The starting design is a nanobody that sits against a helix and the neighbouring strands of a bacterial acylphosphatase.

Target: MMKRLFIKVYGKVQGVGFRYYTQQKAQQLGLKGWVRNEMDGSVEIEAEGDEMPLSELISFIKKGASPHGRVDQIEVVEKEPKENEKKFTIQY

Starting nanobody: ELQLVESGGGLVQAGGSLTVSCAASGRSLSDYGMAWSRQAPGKERELVAGILLIGTTFYADTVKGRFTISRDNAKNTLYLQMNSLKPEDTAMYYCAAGKIFNLYSVRGAEYWGQGTQVTVSG

This is the structural model for those sequences.
């Protein structure tokens, strides 16, 4: 079943390669969507795919995603699938 | 409306095991992420374990490897299996539900039970 998650990550997550590692993992998992830095210092992600790949992405993020950052909090919200994205991108 | 009722708390010796339950009524818990939190006297309420709507589980570092969260959608019930209990696990245990979940805190939970007391004696 196709699911879509909005994920907001707090901590030392900007300037540490977090978006790059997240994109690489999401692509490896076959997920679609995007990752973006926010002005409040957080990273926001929307990811769409099957439940198991999404769970793996969340576990990857919880472990830190980047070896140079630190994840302090993660918020997750289920959203309606879009089913119109062809890849997982970094947005600016 | 979703109503949550915890049960199964009690007195247990250190090293022992206990399962607490959270029965949901009014709505299906399958529509929510669920979590257990706890509050010891004089301390802040803390997240213990959670399970996202998509089935991913997560645990506080202090209980990882000892506690297991699970749910039975057919019985509309959330469980917390607690093994290798320690005196510092003594607390009121609360069931929580919501559609927004923080993996590190109970911020965003919409529904709460009244709690069940777990007391671990040395």
């Amino acid at each position: 079943m196709m699911k879509r998650l909005f994920i907001k990550v707090y901590g030392k997550v900007q300037g540490v390669g977090f978006r790059y590692y997240t994109q690489q993992k999401a692509q490896q998992l076959g997920l679609k969507g995007w990752v973006r830095n926010e002005m409040d210092g957080s990273v926001e992600i929307e990811a769409e795919g099957d439940e198991m790949p999404l769970s793996e992405l969340i576990s990857f993020i919880k472990k830190g995603a980047s070896p140079h950052g630190r994840v302090d909090q993660i918020e997750v919200v289920e959203k309606e699938p879009k089913e119109n994205e062809k890849k997982f991108t970094i947005q600016y | 409306e979703l109503q949550l009722v915890e049960s199964g708390g009690g007195l247990v010796q250190a090293g022992g095991s206990l399962t607490v339950s959270c029965a949901a009524s009014g709505r299906s818990l399958s529509d929510y992420g669920m979590a257990w939190s706890r509050q010891a006297p004089g301390k802040e309420r803390e997240l213990v374990a959670g399970i996202l709507l998509i089935g991913t589980t997560f645990y506080a570092d202090t209980v990882k490897g000892r506690f297991t969260i699970s749910r039975d959608n057919a019985k509309n019930t959330l469980y917390l299996q607690m093994n290798s209990l320690k005196p510092e696990d003594t607390a009121m245990y609360y069931c929580a539900a919501g559609k927004i979940f923080n993996l590190y805190s109970v911020r965003g939970a919409e529904y709460w039970g009244q709690g069940t007391q777990v007391t671990v004696s040395g």

The binder's CDR2 loop reaches across helix and strands, while CDR3 runs alongside a strand, making backbone hydrogen bonds to target Ile74 and Val76. Numbering is sequential along each chain rather than by an antibody scheme, and every change is in the binder. All structures and effects on binding are computed, not measured, and reflect how a structure prediction model judges the interface.

## Ile54→Ser

Binder Ile54 nestles among target Lys3, Leu5, Glu51 and Leu54, where strand meets helix. What happens with a small, polar serine here?

Prediction: Predicted affinity is lower, and the starting design remains the current lead. The mutant has no reliable pose, but serine probably leaves this patch poorly filled.

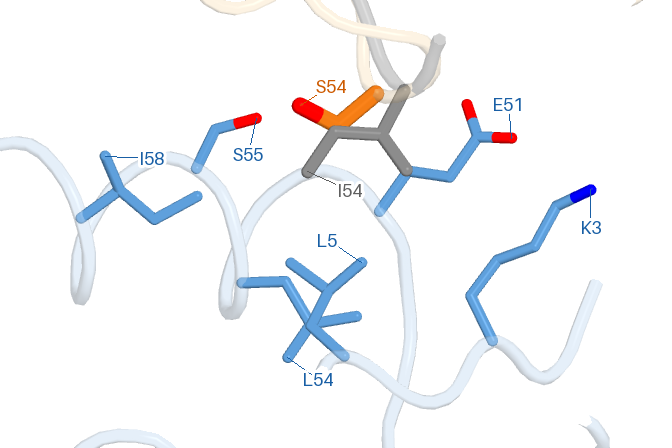
Ile54→Ser laid onto the earlier pose, old side chain gray and new orange, with target residues including Lys3, Leu5, Glu51 and Leu54 in blue. Throughout, dashed lines are the polar contacts of just the one model drawn; the discussion ignores those that don't recur across predictions.

## Ile54→Arg and Phe101→Tyr

Ile54 fills that same patch, while binder Phe101 bonds backbone to backbone with target Val76. How do arginine and tyrosine fare in their places?

Prediction: This mutant is less likely to bind, by the model, which cannot place it confidently. Burying a charge may be costly, though either change could be responsible.

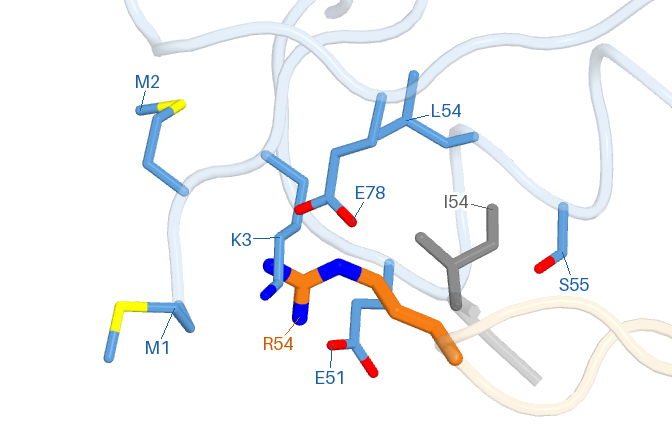
Ile54→Arg laid onto the earlier pose, near target Lys3, Glu51 and Leu54.

## Thr56→Asn

In CDR2, Thr56 touches and hydrogen-bonds to Ser55 of the target helix. What does asparagine do here?

Prediction: It lowers predicted affinity. The pose is uncertain; perhaps the longer amide fits less well than a short hydroxyl side chain.

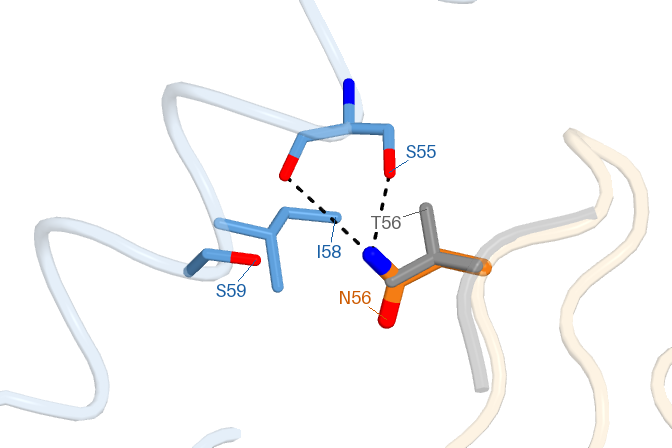
Thr56→Asn beside target Ser55, Ile58 and Ser59.

## Leu52→Val

Leu52 in CDR2 rests against target Val76. What follows from shortening it to valine?

Prediction: Binding becomes far less likely, by the model, and no dependable pose emerges. Valine is still hydrophobic, but may lack the reach.

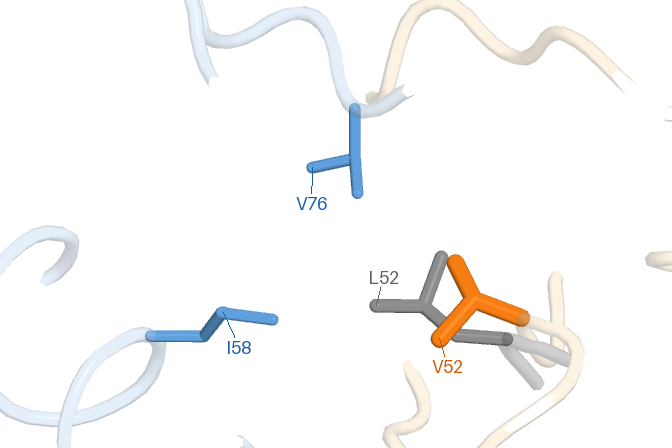
Leu52→Val with target Ile58 and Val76.

## Ile100→Met

Ile100 in CDR3 leans on target Val77. How does an unbranched methionine compare?

Prediction: Predicted affinity is higher, and this mutant becomes the current lead. Met100 keeps the Val77 contact, while binder Leu103 now also meets target Lys62 and Val76. A more flexible side chain may let the loop settle closer.

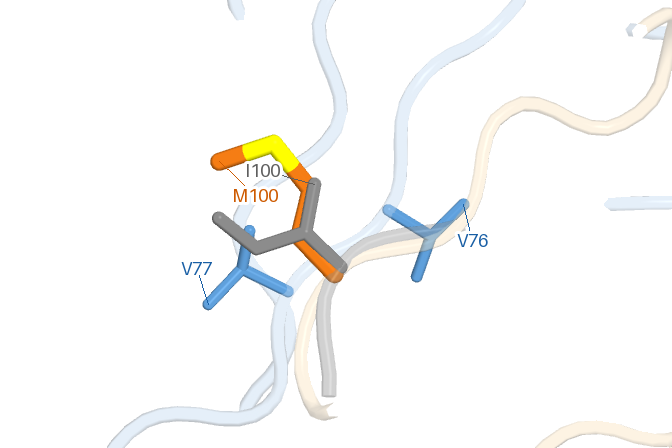
Ile100→Met beside target Val76 and Val77.

## Asp31→Arg and Leu53→Thr

Asp31 in CDR1 has no lasting target contact, and Leu53 in CDR2 lies against target Glu78. What comes of reversing the first one's charge and making the second polar?

Prediction: The mutant is more likely to bind, by the model, and both changes join the current lead. Thr53 hydrogen-bonds to Glu78, while Arg31 finds no steady partner. A hydroxyl plausibly suits a carboxylate better than leucine does, but neither change is tested alone.

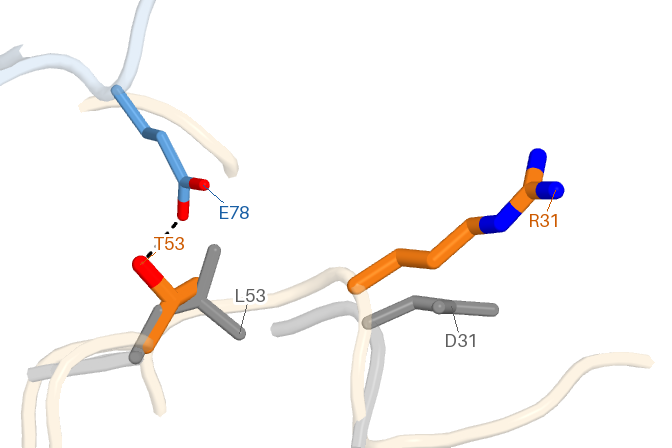
Leu53→Thr and Asp31→Arg, with target Glu78.

## Met100→Trp and Asn102→Gln

Binder Met100 touches target Glu75 and Val77; binder Asn102 touches Glu75 and hydrogen-bonds to target Gln73. What if both side chains grow?

Prediction: Predicted affinity is far lower, with no trustworthy pose. Tryptophan may crowd the strand, or glutamine may overshoot its partner; the two effects cannot be separated.

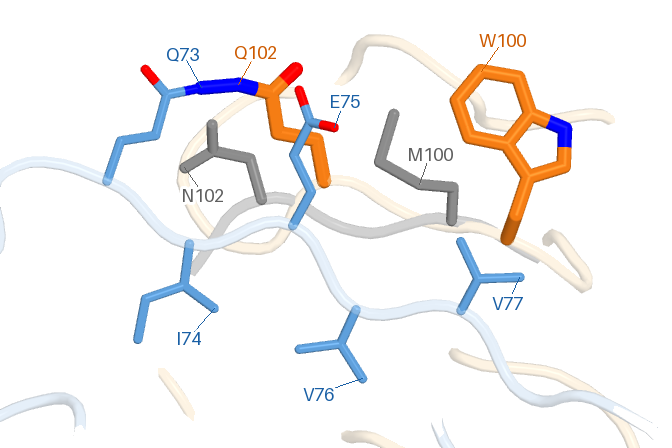
Met100→Trp and Asn102→Gln along target Gln73 to Val77.

## Phe101→Met

Binder Phe101 holds target Val76 through a backbone hydrogen bond. What is the effect of trading its ring for methionine?

Prediction: The model finds binding far more likely, and Met101 enters the current lead. The backbone bond persists, so the contacts do not explain the gain.

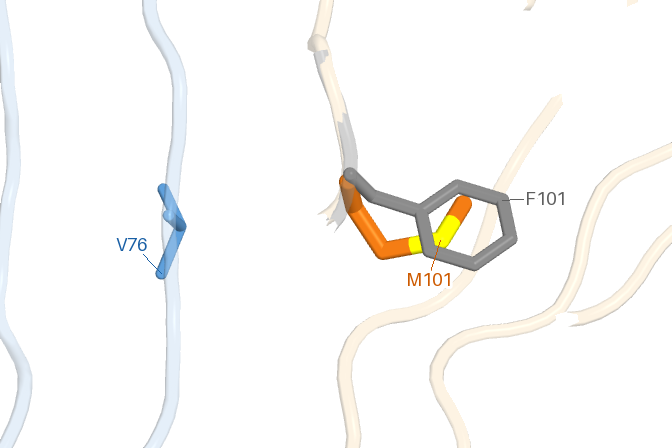
Phe101→Met beside target Val76.

## Ile54→Leu and Asn102→Thr

Binder Ile54 still contacts target Lys3, Leu5, Glu51 and Leu54, and binder Asn102 bonds to target Gln73. How do leucine and threonine serve instead?

Prediction: The pair gives much lower predicted affinity, and its placement is unclear. Both changes alter side-chain branching, which could disturb the fit at either site.

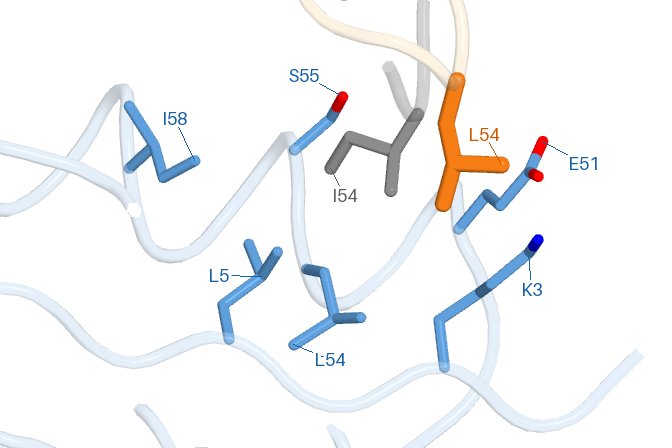
Ile54→Leu laid onto the earlier pose, among target Lys3, Leu5, Glu51 and Leu54.

## Asn102→Thr

What does threonine do on its own, replacing the binder asparagine that bonds to target Gln73?

Prediction: This mutant is far less likely to bind, by the model. Thr102 touches target Gln73 and Glu75 but loses the hydrogen bond. Gln73 bonds instead to binder Leu103, Tyr104 and Ser105, and Tyr104 leaves target Lys62, suggesting an unfavorable shift of the loop. This change could account for the previous result, so leucine at binder position 54 remains unresolved.

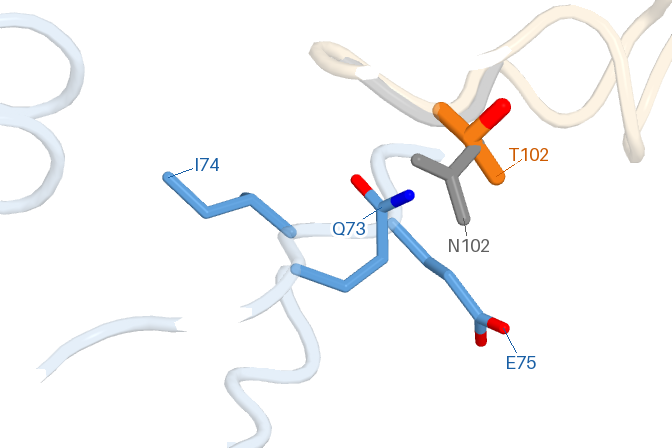
Asn102→Thr with target Gln73, Ile74 and Glu75.

## Asn102→Met and Arg107→His

Binder Asn102 bonds to target Gln73. Binder Arg107, initially salt-bridged to target Glu75, has no steady contact in the current lead. What do methionine and histidine bring?

Prediction: Predicted affinity falls steeply, and the model settles on no clear pose. Methionine cannot reproduce the amide's hydrogen bonding, a plausible cause, though histidine may contribute.

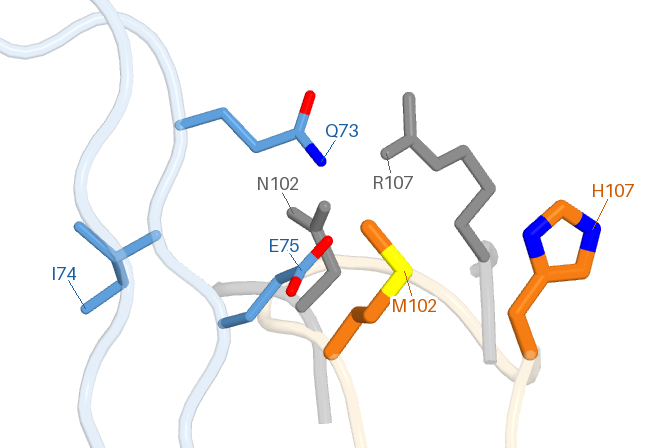
Asn102→Met and Arg107→His, with target Gln73, Ile74 and Glu75.

## Leu103→Ile

Binder Leu103 sits against target Lys62 and Ile74 and pairs backbones with the latter. Does moving its branch point matter?

Prediction: By the model, binding is much less likely. Ile103 keeps the same contacts, which leaves the loss unexplained; branching next to the backbone might strain the loop.

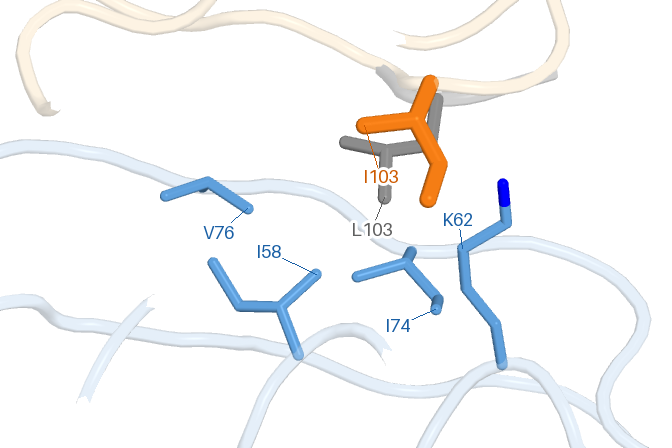
Leu103→Ile among target Ile58, Lys62, Ile74 and Val76.

## Lys99→Leu

Lys99 in CDR3 only grazes target Val76, Val77 and Glu78. How does an uncharged leucine fare?

Prediction: Predicted affinity is far lower. Leu99 brushes the same residues, and binder Ile54 gains contact with target Ser55, neither of which explains the drop. Lysine may support the loop's shape or complement the acidic target surface nearby.

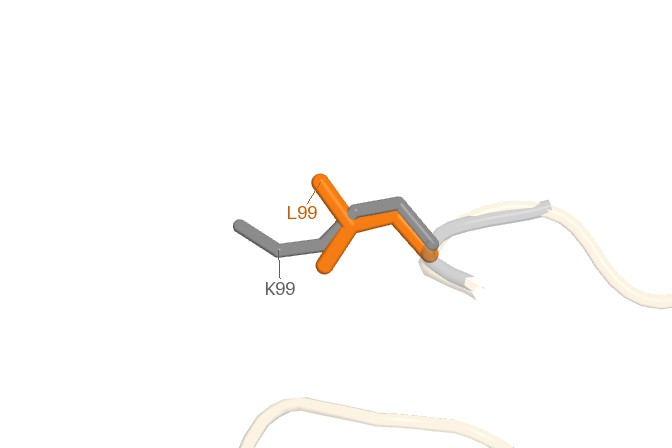
Lys99→Leu, with no target residue close enough to draw.

## Ile54→Arg

What happens when arginine alone replaces binder Ile54, amid target Lys3, Leu5, Glu51 and Leu54?

Prediction: The model rates this mutant far less likely to bind and cannot position it reliably. Although Glu51 offers an opposite charge, the patch seems to prefer a compact hydrophobic group, consistent with the serine result.

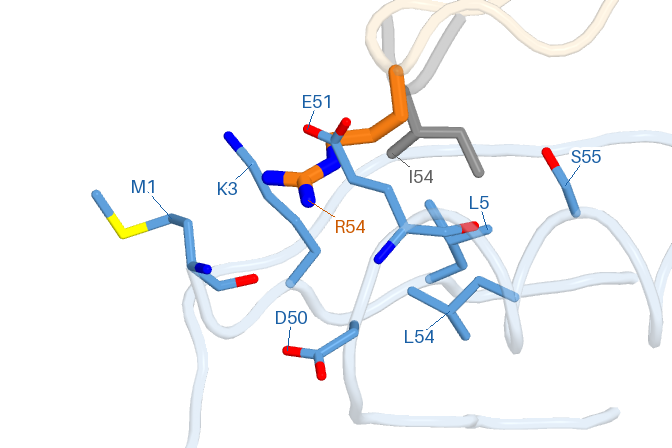
Ile54→Arg laid onto the earlier pose, near target Lys3, Leu5, Glu51 and Leu54.

## Thr56→Ser

Binder Thr56 both presses against target Ser55 and hydrogen-bonds to it. What does removing its methyl group do?

Prediction: Predicted affinity is about the same, and the current lead keeps threonine. Ser56 retains the hydrogen bond without the packing. Taken with the asparagine result, this suggests that a well-placed hydroxyl matters more than the methyl.

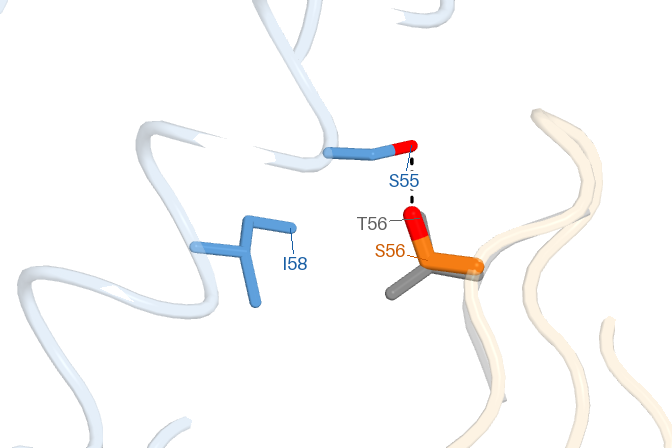
Thr56→Ser beside target Ser55 and Ile58.

## Leu52→Val and Arg107→Lys

Binder Leu52 contacts target Val76, while Arg107 in CDR3 has no stable partner on the target. How do two conservative changes play out together?

Prediction: Predicted affinity is much lower, with no convincing pose. Valine alone gives a similar loss in the starting design, making it the likelier cause; lysine's effect is unknown.

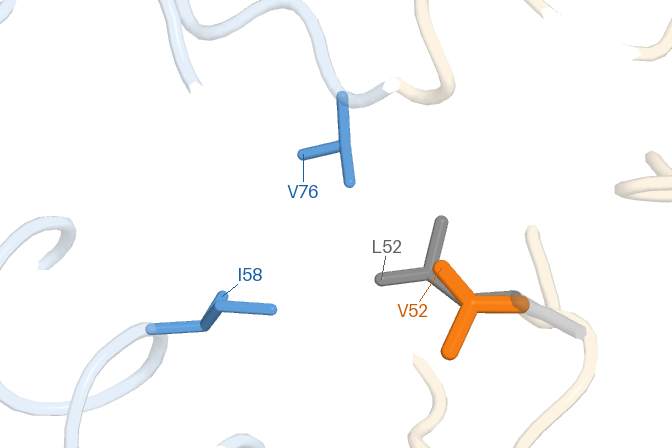
Leu52→Val laid onto the earlier pose, with target Ile58 and Val76.

## What this target wants

The best design carries Asp31→Arg, Leu53→Thr, Ile100→Met and Phe101→Met. Its predicted affinity is far higher than the starting design's, and its interface is modelled with confidence.

Final nanobody: ELQLVESGGGLVQAGGSLTVSCAASGRSLSRYGMAWSRQAPGKERELVAGILTIGTTFYADTVKGRFTISRDNAKNTLYLQMNSLKPEDTAMYYCAAGKMMNLYSVRGAEYWGQGTQVTVSG

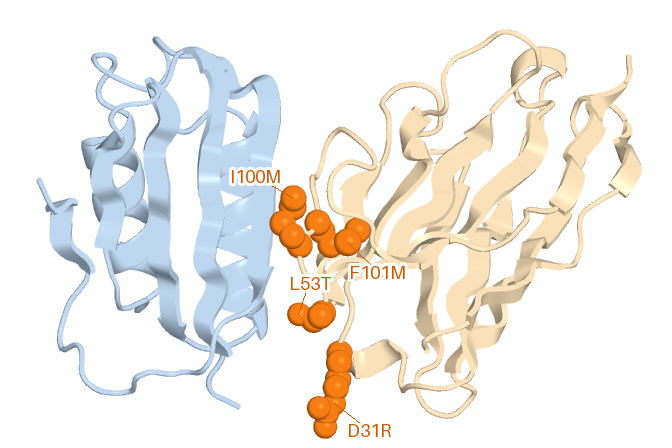
The whole final complex, target pale blue and binder pale orange, with side chains that differ from the start as orange spheres.

In CDR2, the predictions favor leucine at 52 against target Val76, isoleucine at 54 where helix meets strand, and a small hydroxyl side chain at 56 for target Ser55. Threonine at 53 offers target Glu78 a hydrogen bond, although its benefit is seen only together with binder Arg31.

In CDR3, they favor backbone pairing with target Ile74 and Val76, flexible methionines at 100 and 101, asparagine at 102 for target Gln73, and leucine at 103. Lysine is preferred to leucine at 99 despite its faint contact. Binder Tyr104 covers target Lys62 and Asp72 to Ile74, but is never varied.

The predictions argue against serine or arginine at binder position 54, valine at 52, asparagine at 56, threonine at 102 and isoleucine at 103. On this surface, side-chain length and branching appear to matter even when the chemistry stays alike.